Client: The target is a tRNA-splicing endonuclease from the Asgard group, possibly just one domain: MAPKYQAQLMGRRIIVWDIDQGTELYSNGFYGKPMGVRKPNLGDEFRDPCELSAFEALYLLEKKKLSIISEEGEKILKADFSKKCQDFYMNFDSKMNVFRYLRNFGYVVRPGLKFGVDFAVYTKGPGLEHSPYMIQIIEKDGKIDPIELVRAGRLATTVRKNFVIASTIKKKLHFFVFNRYKP

The starting minibinder is: SLNIEITLTEEDDGTFVLTFTDVDTGDILLEIIINDDGSLEFRKELGTGVSVEISVEKDEDDNEFVEITFN

The predicted pose of the binder on its target:
Amino acid sequence: MAPKYQAQLMGRRIIVWDIDQGTELYSNGFYGKPMGVRKPNLGDEFRDPCELSAFEALYLLEKKKLSIISEEGEKILKADFSKKCQDFYMNFDSKMNVFRYLRNFGYVVRPGLKFGVDFAVYTKGPGLEHSPYMIQIIEKDGKIDPIELVRAGRLATTVRKNFVIASTIKKKLHFFVFNRYKP
Amino acid sequence: SLNIEITLTEEDDGTFVLTFTDVDTGDILLEIIINDDGSLEFRKELGTGVSVEISVEKDEDDNEFVEITFN
Repeated sequence: MAPKYQAQLMGRRIIVWDIDQGTELYSNGFYGKPMGVRKPNLGDEFRDPCELSAFEALYLLEKKKLSIISEEGEKILKADFSKKCQDFYMNFDSKMNVFRYLRNFGYVVRPGLKFGVDFAVYTKGPGLEHSPYMIQIIEKDGKIDPIELVRAGRLATTVRKNFVIASTIKKKLHFFVFNRYKP
Repeated sequence: SLNIEITLTEEDDGTFVLTFTDVDTGDILLEIIINDDGSLEFRKELGTGVSVEISVEKDEDDNEFVEITFN
């Protein structure tokens, strides 16, 4: 049985060109985001394809919901795509382990860049709640700077506590939840 | 307000230590040791004037959720 969705790997970007597929991916799990702003031809509606993160793409590939093709149109197998992600992104495997666990548990996992963290994690989804959990994965020899922690704490104070450090060391997930942390 | 720096370091024997340091005083408030089997050990620093409360829960796959409260 063919996967329901198809994306194309263009450089490091993972693009679902079919607008209906991208819409459904977002509606059924908050996967992806529209690619920038692209003006349609004269008379056309303004529409954008859906871009998936590498985490989202690999997860959906693992769930057999997504197929990924190369720029040349050749199918990219899960092992090959995973290897490309490991080569493209620093610390990909540790972050993917956290992403996969949270998505498997039923959380909506979104990019956390606007919060200064790796992931923003929702129980229901963006726009349906005000207070995501902000997850920062700490790596070997890693340090979380006081300024970043204060900024995260400030956001958590505004919308309640929601800052989490995650570790993947020793093939085990540890989540360190800061209750009542206030800078 | 309490400002905490968090670092993860590997020890010579391969264990990892997650260290929570008060930025203003330099005091180590908490160390969490991650053993080879993934189990955790906690070392609280006494006498810093900051109390630390820890609660641990596990999921069905033995992944650990550690709630940490600094008072």

Where does it sit?

Consultant: Binder strand 1 pairs backbones with target D141, G142 and I144, and strand 6 with L173, F175, V177 and N179. Between them, hydrophobic binder side chains cover target I138, I165, I169, F176 and F178, with lysines nearby. The binder has 71 residues, so higher numbers always belong to the target. All structures and binding outcomes here are computed, not measured.

Client: Does I4L+E53D make this a better binder?

Consultant: Yes, the prediction improves. In strand 1, I4 only grazes L149, whereas L4 rests against Y181. Position 53, in strand 5, has no lasting target contact either way. Leucine's packing may be responsible, but the substitutions aren't separated. This mutant becomes the parent.

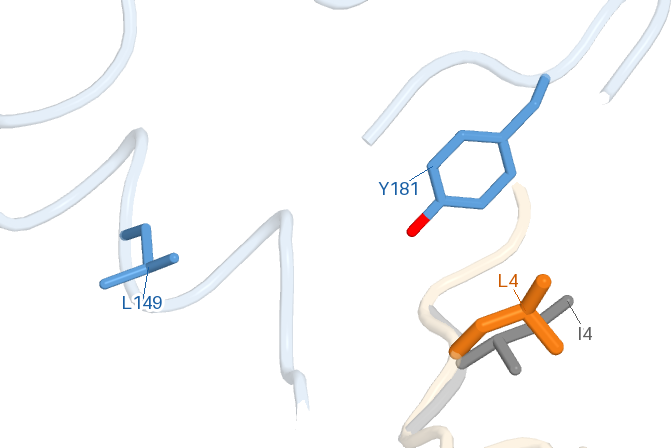
I4L near target L149 and Y181, with the old side chain gray, the new orange and target residues blue. The close-ups each come from a single predicted structure, whose polar contacts are dashed; the text goes by what most predictions agree on, which may be fewer bonds.

Client: Suppose N3W+L4F were introduced. What would happen to binding?

Consultant: It would probably weaken. Loop position 3 touches I147 as either residue, while F4 trades Y181 for F178. The aromatic rings may fit poorly, though neither can be blamed individually. The parent stays.

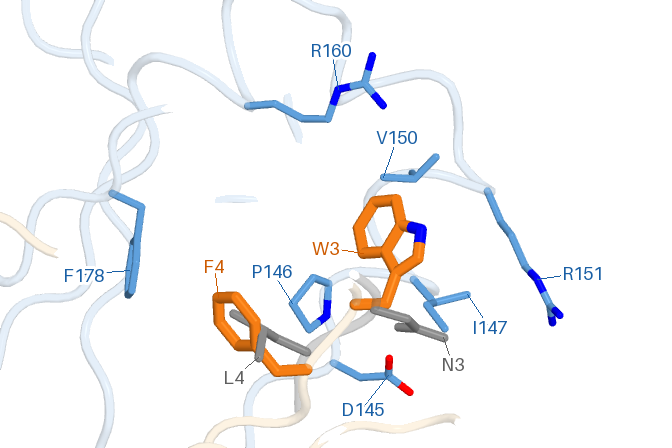
N3W+L4F near target I147 and F178.

Client: Good or bad for binding: L18V?

Consultant: Bad, by prediction. L18, in strand 2, reaches both I138 and F176; valine keeps only F176. The L4 contact with Y181 and the salt bridge from E64 to K172 also disappear. Valine seems too short to span this hydrophobic patch.

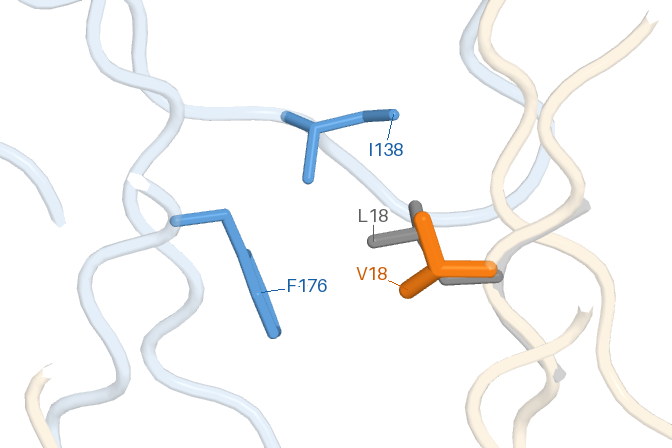
L18V with target I138 and F176.

Client: Does D59W+E64D improve the binder?

Consultant: No, it's predicted to be far worse. In strand 5, tryptophan replaces D59's hydrogen bond to Y101 with packing, and binder F65 loses that tyrosine. In strand 6, D64 keeps its backbone pairing but exchanges the K172 salt bridge for a hydrogen bond to H174. Either substitution could be responsible.

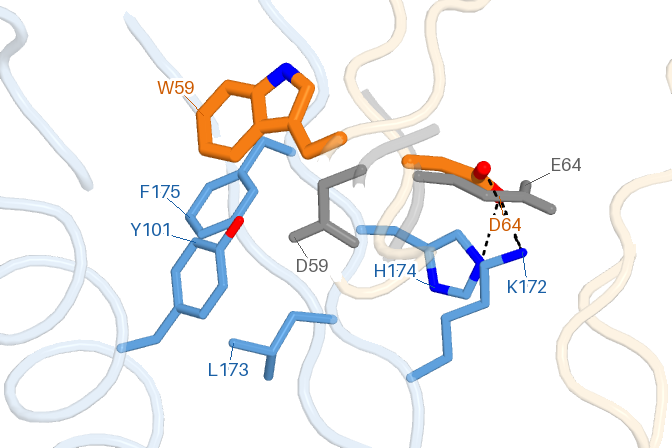
D59W+E64D near target Y101, K172 and H174.

Client: Suppose we introduced E64D+F65R?

Consultant: Binding would likely weaken greatly. This time D64 keeps the salt bridge while bonding to H174. Arginine gives up F65's contacts with Y101 and F175 for V177, binder K58 ends up near the like-charged K172, and L4 loses Y181. A charge may suit that aromatic patch poorly, but D64 is also a suspect.

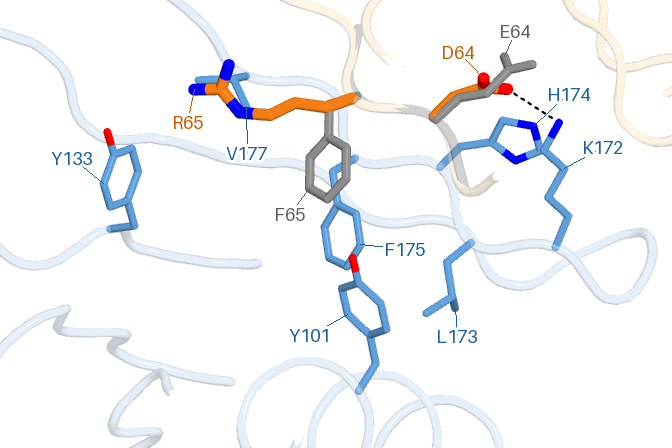
E64D+F65R near target Y101, K172, F175 and V177.

Client: Good or bad: G14W+T69D?

Consultant: Very bad, in the model. Position 14, in strand 2, keeps its backbone hydrogen bond to K170. Position 69, in strand 6, brushes N179 before, and N179 and R180 after. Binder E5 and V23 gain P146 while N3 loses I147. These small shifts don't explain the drop.

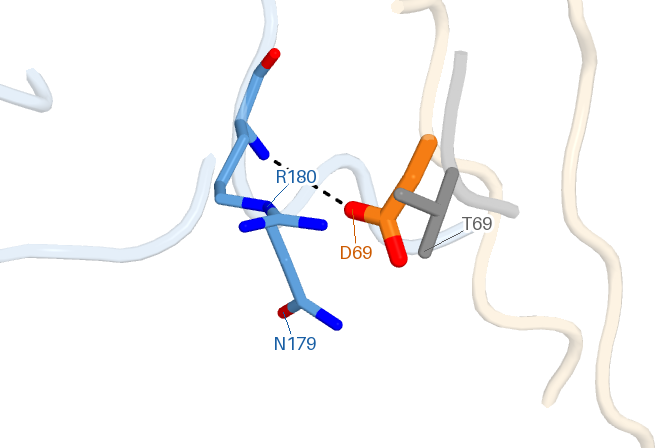
T69D with target N179 and R180.

Client: Does E64S make a better binder?

Consultant: Yes, it's predicted to. Serine keeps the backbone pairing with L173 and F175 and still lies against H174. The K172 salt bridge goes, as does binder D62's backbone bond to that lysine. The contacts don't explain the gain, but that bridge looks dispensable. This is the new parent.

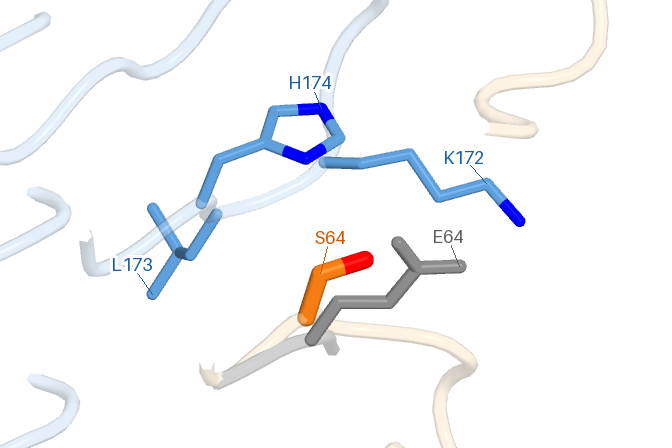
E64S with target K172, L173 and H174.

Client: Suppose I6F were introduced. What then?

Consultant: Binding would probably weaken. This strand 1 position retains its backbone bond to I144 and its packing with I165 and F178. The ring adds contacts with I144, P146 and F163, but binder L18 loses I138. The extra bulk may disturb neighbouring packing.

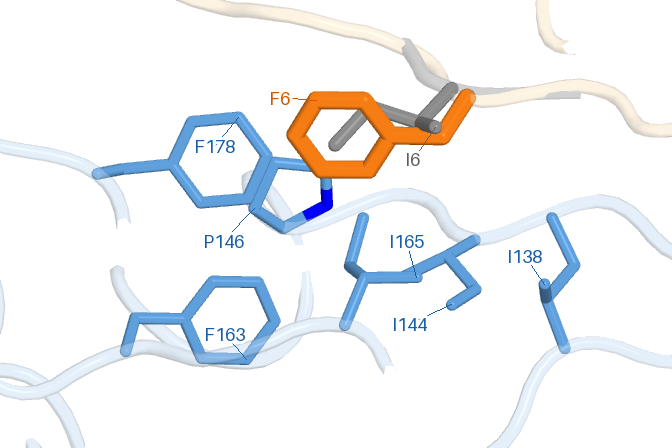
I6F among target I144, P146, F163, I165 and F178.

Client: Good or bad for binding: N3A+N63P?

Consultant: Very bad, as predicted: the mutant has no reliable bound position. In the parent, N3 only skims I147, while N63, in strand 6, lies against L173 and hydrogen-bonds to its backbone. Proline cannot donate a hydrogen bond and may distort the strand, making it the likelier, though unproven, cause.

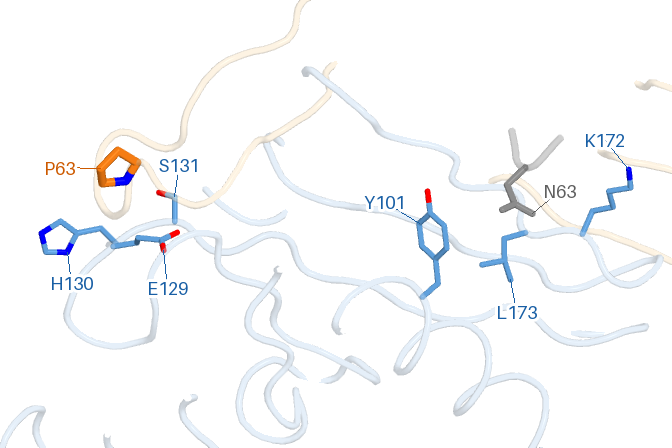
N63P, overlaid on the parent's pose, near target K172 and L173.

Client: Is the binder better with F16L?

Consultant: No, the prediction is far worse. F16, in strand 2, lies against K140, I169 and K170; leucine misses K170. Binder L8 shifts from I169 to K140, I34 gains I169, G14 loses its K170 bond and L18 loses I138. The broad ring seems to organize this whole corner.

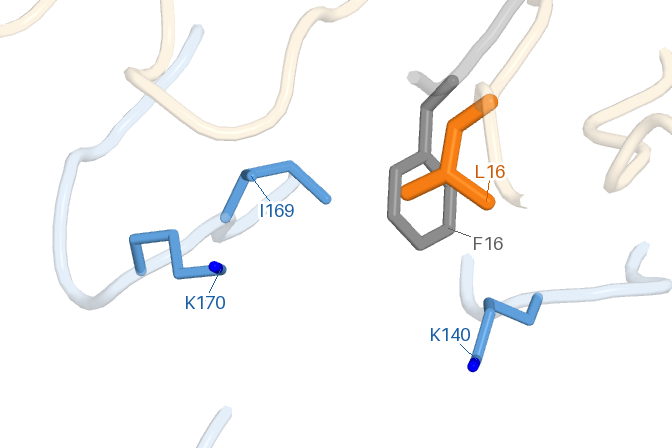
F16L with target K140, I169 and K170.

Client: Suppose it were F16R instead?

Consultant: Binding would likely weaken, though less severely. Arginine touches I169 and hydrogen-bonds to the T168 backbone, but leaves both lysines. Again L8 loses I169 and G14 loses K170. The new bond may partly compensate, yet neither replacement reproduces the ring's packing.

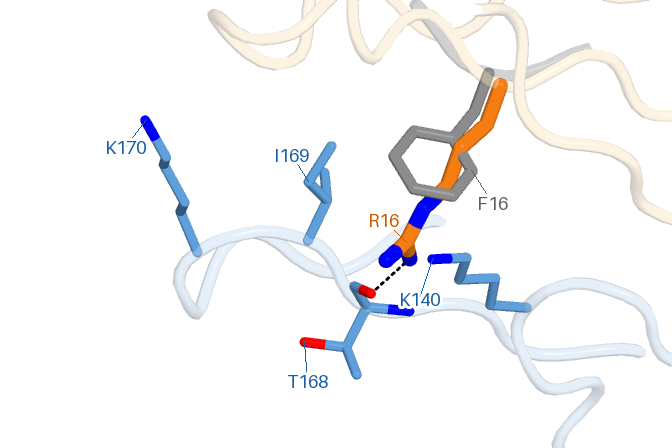
F16R with target K140, T168, I169 and K170.

Client: Good or bad: F65L?

Consultant: Neither, according to the prediction. F65 sits against Y101 and F175, while leucine just brushes F175 and V177, and binder S64 gains a hydrogen bond to H174. The ring appears optional, so losing it probably doesn't by itself explain the E64D+F65R result. The parent keeps F65.

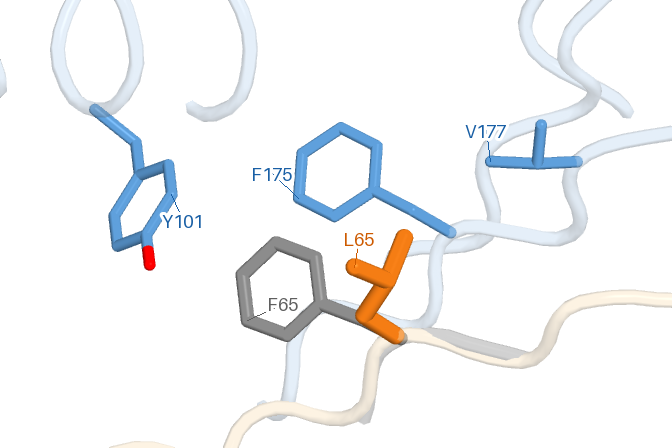
F65L with target Y101, F175 and V177.

Client: Does I6E+E67D give a better binder?

Consultant: No, a worse one is predicted. E6 keeps the I144 backbone bond and F178 contact but loses I165. Position 67, in strand 6, hardly touches V177 and N179 either way. A carboxylate in a hydrophobic patch is the likelier problem, though it isn't tested alone.

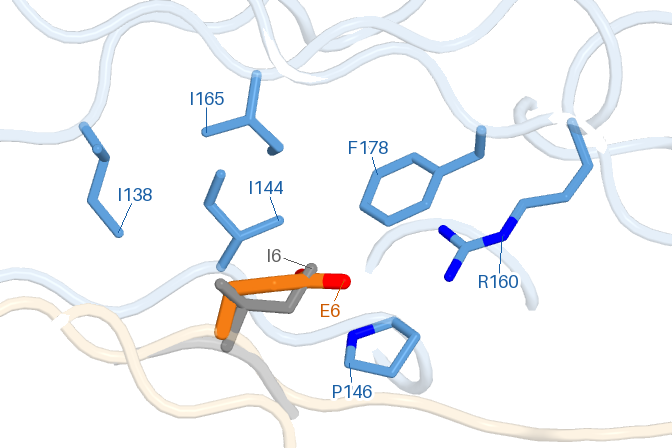
I6E with target I144, I165 and F178.

Client: Suppose I34P+F70Y were introduced?

Consultant: Binding would probably weaken. In strand 3, P34 presses against I169 and H174, which isoleucine only grazes. In strand 6, Y70 loses F70's packing with F178 and merely brushes N179. Binder D36 gains contact with K170 as G14 loses its bond there. Strand distortion or the lost aromatic contact could each contribute.

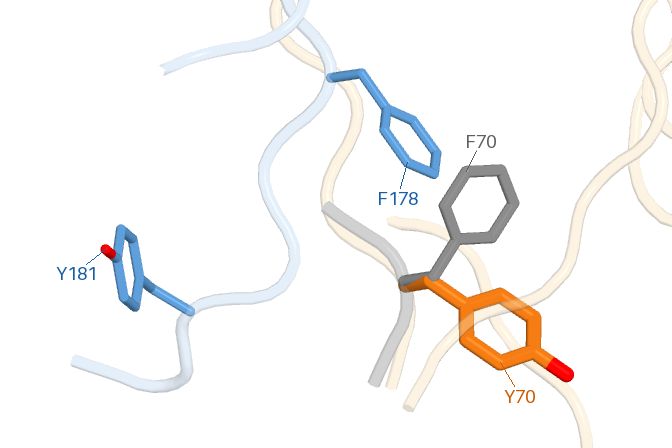
F70Y near target F178 and Y181.

Client: Good or bad for binding: I68L?

Consultant: Good, by prediction. Leucine preserves strand 6's backbone bonds to V177 and N179, yet lacks isoleucine's packing with F176 and F178, so the contacts don't account for the gain. This mutant becomes the parent.

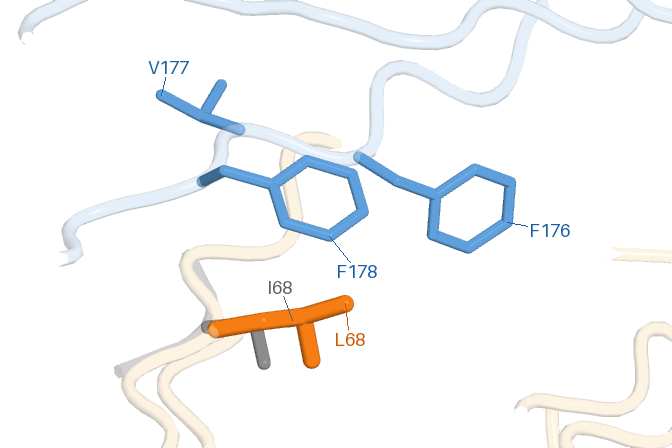
I68L with target F176, V177 and F178.

Client: Which design is best overall?

Consultant: The one carrying I4L+E53D+E64S+I68L, predicted to bind far better than the start, with a confidently modelled interface: SLNLEITLTEEDDGTFVLTFTDVDTGDILLEIIINDDGSLEFRKELGTGVSVDISVEKDEDDNSFVELTFN

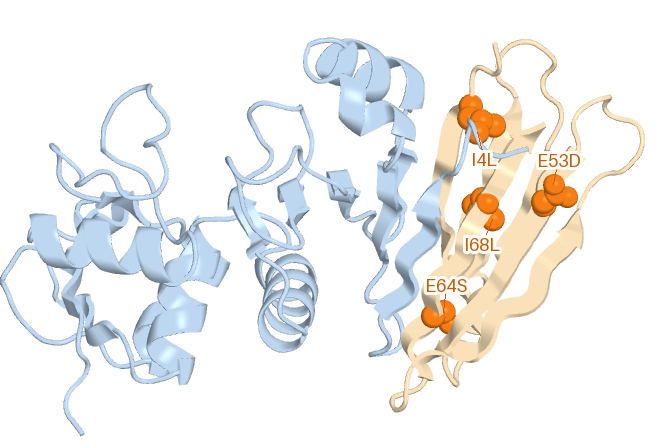
The final complex, target pale blue and binder pale orange, with side chains that differ from the start as orange spheres.

Client: What does this target want from a binder?

Consultant: The predictions favor backbone pairing along both target strands, through binder positions 6 and 8 on one side and 64, 66 and 68 on the other. Between them, they favor well-sized hydrophobic side chains: isoleucine at 6 against I165 and F178, phenylalanine at 16 against I169 and the flanking lysines, and leucine at 18 spanning I138 and F176. Serine is preferred at 64 and leucine at 68, while 65 accepts phenylalanine or leucine. Binder E5, E10, D36 and D62 form salt bridges with target lysines, though none is tested by substitution.

The predictions argue against enlarging 6, shortening 18 or replacing the ring at 16. Less certainly, since these come from paired substitutions, they disfavor charge at 6 or 65, aspartate at 64 and proline in interface strands. Extra contacts alone do not guarantee better predicted binding.